Mutations in a nanobody designed against a Pyrobaculum SCP2 domain-containing protein

The target was an SCP2 domain-containing protein from Pyrobaculum.

Target sequence: MFKPTQGWASGLCKNLQYEGAEGVFVIRAVNAPLEISKTGVLTLLLEFVGGKCSRALLAEGDQNGDYIIEGNYDVFMKIFEGSLPAFAAFALGKIRLVKGSLSRLADYMPLALAIVEEARRVAGYK

Starting nanobody, numbered sequentially along the chain: EVQLVESGGGLVQAGGSLRLSCVASGIDISSHNLAWYRQPPGNERDWVATIYPTSTMYADSVKGRFTVSRDNAKNTLYLQMNSLEPEDTATYYCWDEKLMIWGQGTLVTVSS

Computed backbone of the complex, before any changes:
């Protein structure tokens, strides 16, 4: 069973790059179970500088950034476990862009897929 | 105006086959990521299949039974549905990922 950790977050950042990526990307998981988060909010922050992921943080509660994608914790877990593609979650409104440019979201879809793929690899999924 | 229009739905017996079409107008979709979704009666819309320019992906529930394809000359996305089951009963929707638009849907009813 997948459980996000700071080690996982740091590991997925190591190999992430995407031409033109710049700024702070935040994945905000709400309604997280108590054993995962006392506040019910768990946030993955990925900072990109010059097209490379420069740091990753897994934190309790809200984190600010340039792009914030929000959804229920269980939806993000299905995405990382591989049972729900990220593009489907967006299309179905199960995750949403709550801060940042919608037109830039479309340009960043390959990066979103790479983030999910790397997150799965570091967690040990095939 | 850019539109996606699905067709080919209908009533079919369990074990049967149908082919759905989604015709795009107002835009060339040959380089777009396109997908089929379905909404069973009284339930949420679910992902079925996605076609990329060079690859395809399928939901586990339809793998081996459904095939997504495109005909770029006709600006059309297809879904071939074989070995249909009553659980496949749904309104089927075409989705263009680049434009983030839905078609109007086509109803498929599979009777036992």

All structures and outcomes here reflect how a predictive model saw the interface, and none was measured in a laboratory.

The first variant, E97→L, replaced a CDR3 glutamate that grazed target F87 and M109. Edited in this way, the binder was predicted to bind far less strongly. No reliable pose emerged, and the starting design remained the parent sequence. Leucine might have seemed a match for those nonpolar neighbors, and the contacts did not explain the loss.

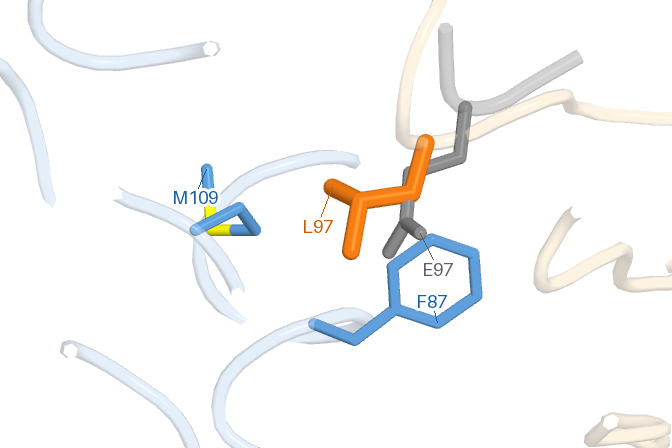
E97→L beside target F87 and M109, with the old side chain in gray, the new one in orange and target residues in blue. Here and below, any dashes link polar atoms that lie close in one sampled model; the text counts only contacts that most of the models share.

T50→V altered a CDR2 threonine that rested against target F87. It left the predicted hold on the target looser than that of the parent sequence, with an uncertain pose, and was dropped. Valine has nearly the shape of threonine, so the missing hydroxyl may have mattered, although no hydrogen bond from it to the target had been seen.

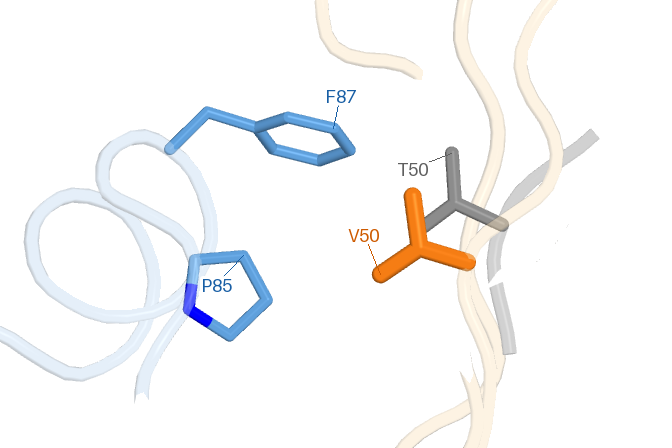
T50→V with target P85 and F87.

T50→L + M57→I changed two CDR2 residues that both lay against target F87. Binding was predicted to be much poorer, and the pair was discarded. The binder could not be placed with confidence. The branched replacements may have fitted badly around the phenylalanine ring, but their separate effects were unknown.

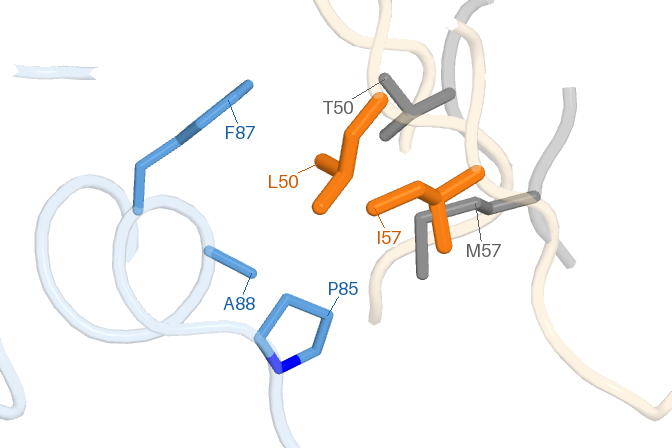
T50→L + M57→I with target P85, F87 and A88.

P53→T replaced a CDR2 proline that had no stable contact with the target. Computed affinity stayed about level, and the parent sequence was retained. The threonine also made no lasting contact, but the pose shifted. Binder M57, E97 and M100 came to pack against target P85, F87 and F90, respectively, while binder Y37 lost target A91, and binder W47 and T50 lost target F87. These gains and losses may have canceled out.

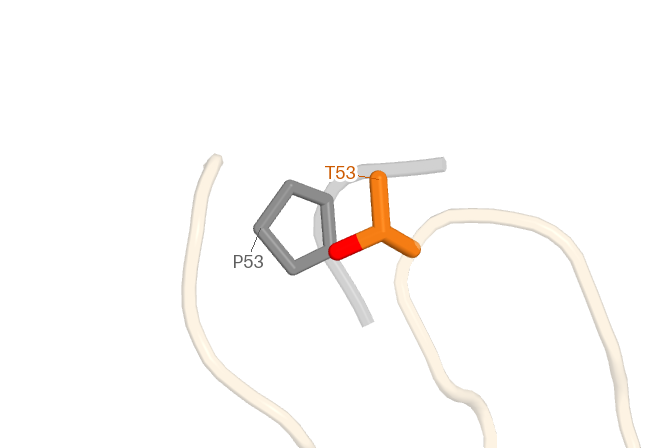
P53→T, with no target residue near enough to be drawn.

T50→Y + E97→I changed the threonine against target F87 and the glutamate at the edge of target F87 and M109. Carrying both, the binder was expected to bind far worse than the parent sequence. It had no dependable pose and was set aside. Tyrosine may have crowded F87, though an aliphatic residue at 97 had already fared badly alone, so either mutation could have been responsible.

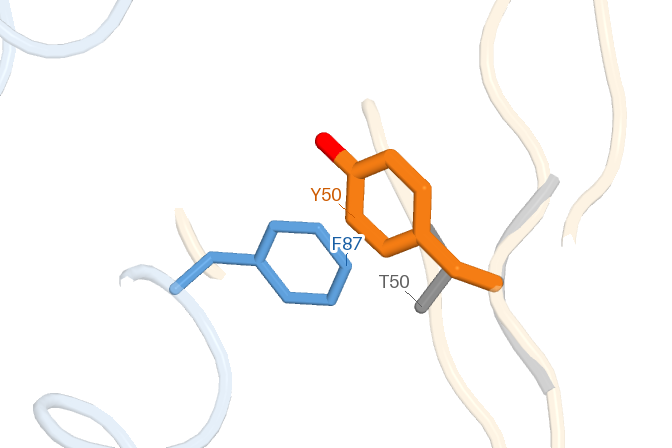
T50→Y beside target F87, with the variant laid onto the parent pose.

K98→N replaced a CDR3 lysine that made no consistent contact with the target. With this mutation the binder was predicted to bind more strongly, and the variant became the parent sequence. The asparagine lightly touched target A106, and binder M100 now packed against target F90. A shorter, uncharged polar side chain may have let the loop settle closer to the target helices.

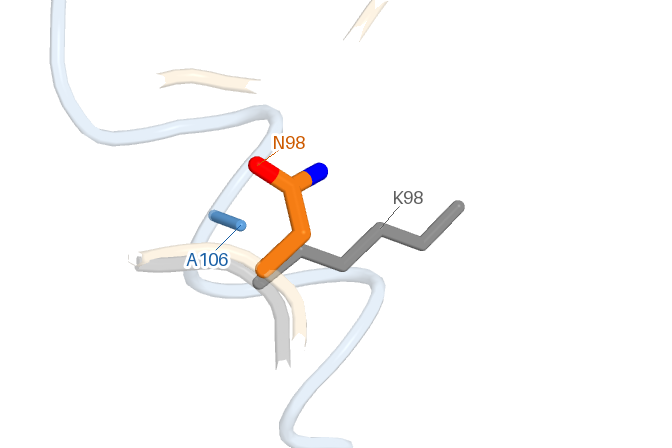
K98→N beside target A106, with the earlier binder laid onto the variant's pose.

E97→Y put an aromatic ring in place of the glutamate, which by then packed against target M109. The mutation loosened the modelled hold on the target and was not kept. The pose was too uncertain to assign contacts, but the ring may have been difficult to accommodate among the surrounding residues of this parent sequence.

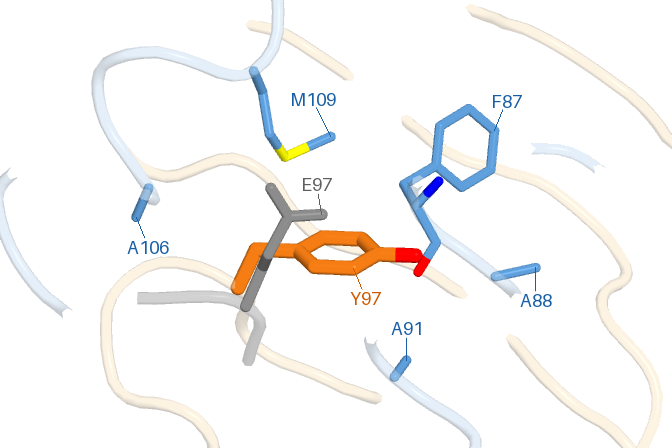
E97→Y with target F87, A88, A91, A106 and M109.

N98→I replaced the asparagine that brushed target A106. Binding was predicted to be poorer, so the asparagine stayed. Isoleucine kept no steady contact with the target, suggesting that greater hydrophobicity did not by itself draw this position toward the alanine.

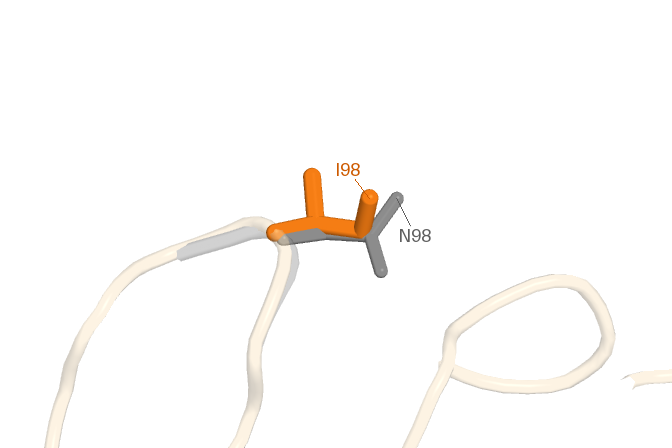
N98→I, with the earlier binder laid onto the variant's pose and no target residue near enough to be drawn.

N98→V placed a smaller nonpolar residue at the same position next to target A106. Predicted affinity fell relative to the parent sequence, which was again retained. Valine likewise lost the contact. Both replacements branch at the β-carbon and lack an amide, so the loop may have depended on the polarity of asparagine or on its greater backbone freedom.

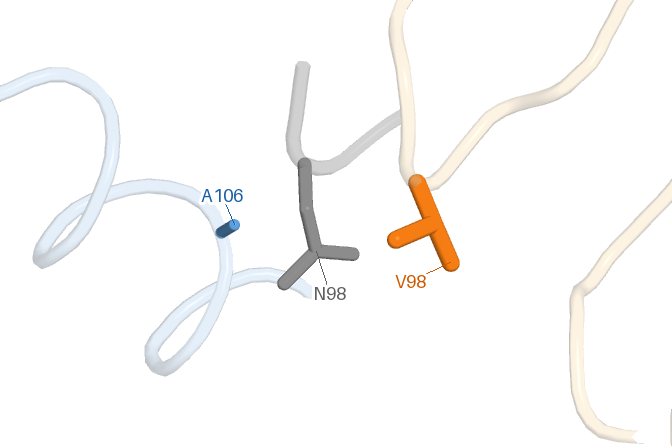
N98→V with target A106.

Y52→L + E97→Y changed a CDR2 tyrosine lying against target L113 and the CDR3 glutamate lying against target M109. Carrying this pair, the binder was predicted to bind far better than the parent sequence, and both mutations were carried forward. L52 packed against target M109, while Y97 reached across target F87, A91 and M109. Binder N33 also gained contact with M109, and binder M57 with L113. Because E97→Y alone had been unfavorable, the smaller residue at 52 may have allowed the ring at 97 to seat on this nonpolar patch. Y52→L was not tested alone, so its own contribution was unknown.

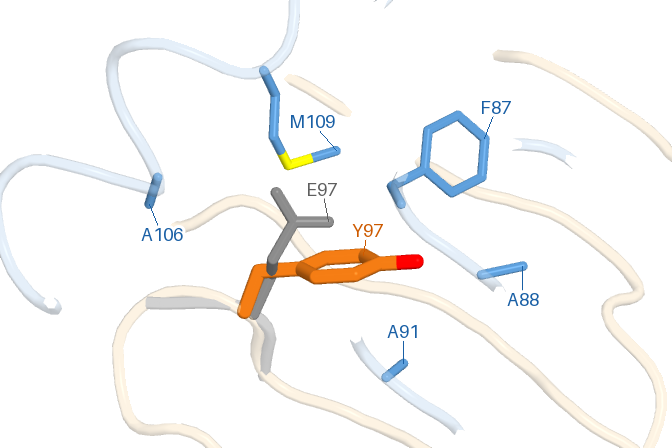
E97→Y, from the double variant, with target F87, A88, A91, A106 and M109.

M57→A + N98→W + M100→Y changed the methionine against target F87 and L113, the asparagine against target A106 and the methionine against target F90. So edited, the binder was expected to bind far less strongly, and the set was discarded. No trustworthy pose was obtained. Alanine probably gave up nonpolar packing and the two rings may have crowded CDR3, but these effects could not be separated.

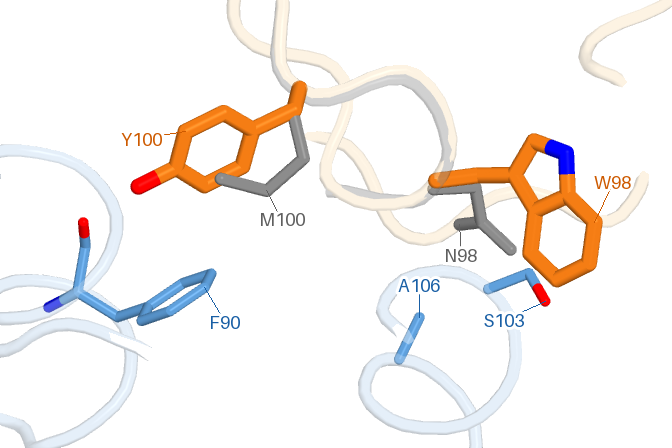
N98→W and M100→Y with target F90, S103 and A106, with the variant laid onto the parent pose.

S55→L altered a CDR2 serine that had no regular contact with the target. It left the predicted hold about as it was, and the parent sequence kept its serine. Binder L52 gained a contact with target P110, but the new leucine made no stable contact, probably because it lay outside the main interface.

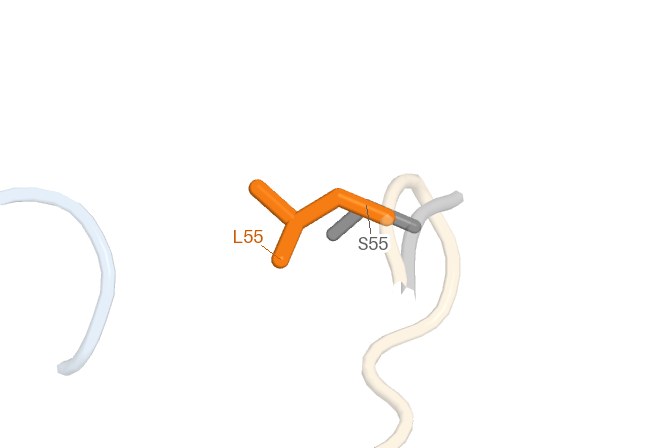
S55→L, with no target residue near enough to be drawn.

Y97→F + N98→F removed the hydroxyl from the tyrosine spanning target F87, A91 and M109 and enlarged the residue against target A106. Computed binding was much poorer, and neither mutation was kept. The model found no convincing pose. The result fitted the earlier losses with nonpolar residues at 98, although the missing hydroxyl at 97 could also have contributed.

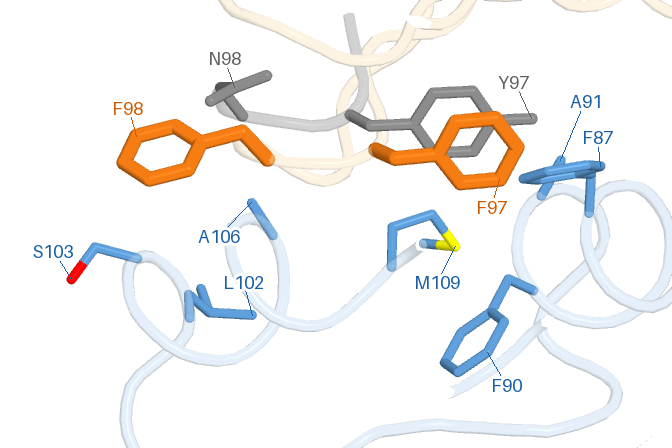
Y97→F + N98→F with target F87, F90, A91, L102, S103, A106 and M109.

L52→G + W95→F + Y97→R changed the leucine against target M109, the CDR3 tryptophan against target A91 and the tyrosine against target F87, A91 and M109. Predicted affinity fell sharply, the pose became unreliable, and the parent sequence stood. Together the mutations removed nonpolar surface and brought a charge to a hydrophobic patch, a plausible cause of the loss, though none could be singled out.

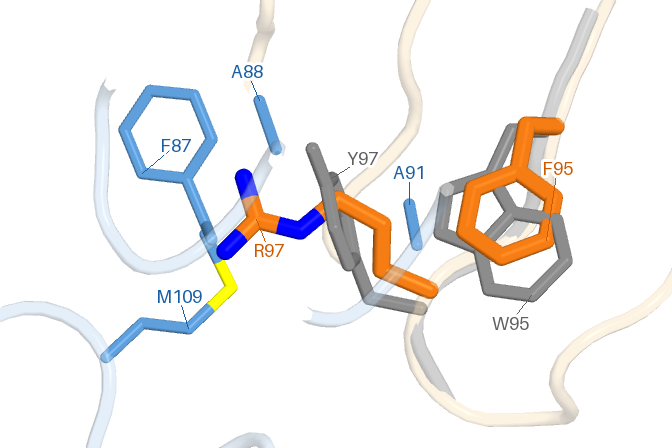
W95→F and Y97→R with target F87, A88, A91 and M109, with the variant laid onto the parent pose.

S55→L + M57→L + M100→I changed the noncontacting serine, the methionine against target F87 and L113, and the methionine against target F90. Carrying all three, the binder was predicted to bind better, and the variant became the parent sequence. L55 just reached target L113, L57 preserved the contacts with F87 and L113, and I100 packed against target L102 as well as F90. Binder Y97 also formed a hydrogen bond to the backbone of target F87. Since S55→L alone had made little difference, the gain probably involved one or both methionine replacements, whose less flexible side chains may have fitted the helical surface more snugly.

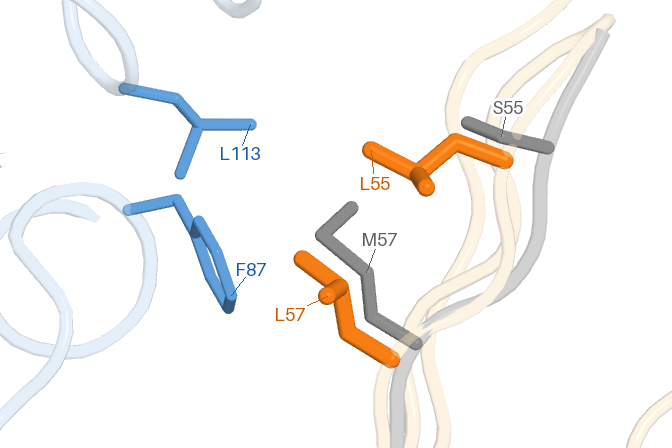
S55→L and M57→L with target F87 and L113.

L52→D + L57→G replaced the leucine against target M109 and P110 and the leucine against target F87 and L113. With these mutations the binder was predicted to bind far less strongly, and they were not adopted. The pose could not be established. Aspartate would be costly to bury among nonpolar residues and glycine offers no side chain for packing, so either or both may have caused the loss.

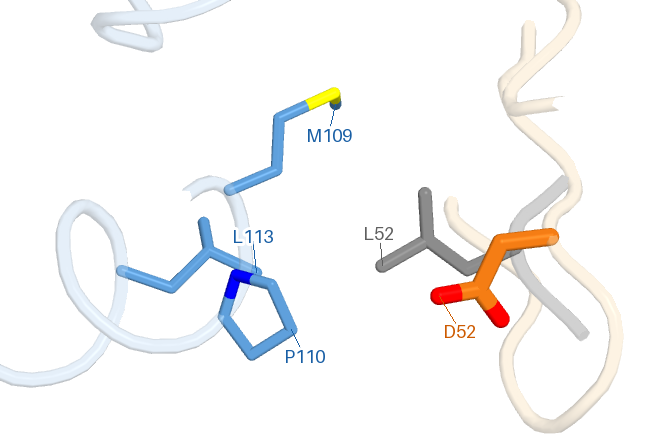
L52→D with target M109, P110 and L113, with the variant laid onto the parent pose.

The best design overall carried Y52→L + S55→L + M57→L + E97→Y + K98→N + M100→I. It was predicted, with a confident interface, to bind far better than the starting nanobody.

Final sequence: EVQLVESGGGLVQAGGSLRLSCVASGIDISSHNLAWYRQPPGNERDWVATILPTLTLYADSVKGRFTVSRDNAKNTLYLQMNSLEPEDTATYYCWDYNLIIWGQGTLVTVSS

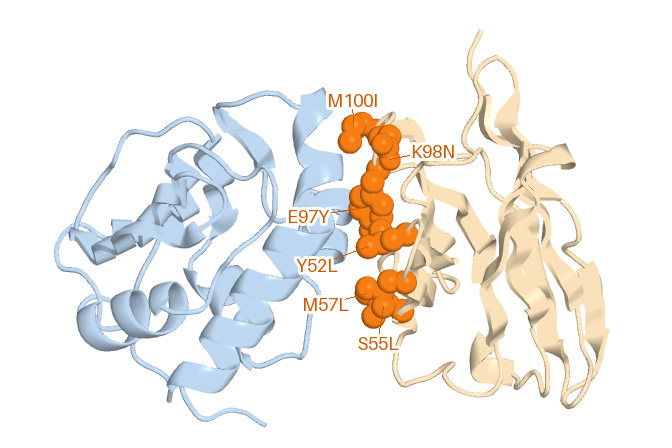
The final complex, with the target in pale blue, the binder in pale orange and side chains that differ from the start as orange spheres.

Overall, the predictions favored close nonpolar packing on a largely helical target surface centered on F87, A91 and M109. The binder framework supplied one side of the interface: Y37, R45, W47 and W102 together covered target P85, F87, A88, A91 and L92, and E44 formed a salt bridge with target K94. These residues were never varied, nor was binder N33, which packed against target M109 and hydrogen-bonded to the backbone of target A106.

In CDR2, the predictions favored threonine at 50 against target F87, and leucines at 52 and 57 to cover target F87, M109, P110 and L113. In CDR3, they favored keeping W95 against target A91, with a small polar asparagine at 98 beside target A106 and isoleucine at 100 against target F90 and L102. Tyrosine at 97 offered both a broad ring and a hydrogen bond to the target backbone, but was favored only alongside leucine at 52. Single mutations at 53 and 55 mattered little. The predictions argued against replacing T50, against nonpolar residues at 98 and aliphatic ones at 97, and against combinations that removed packing side chains or introduced charge at 52, 57 or 97.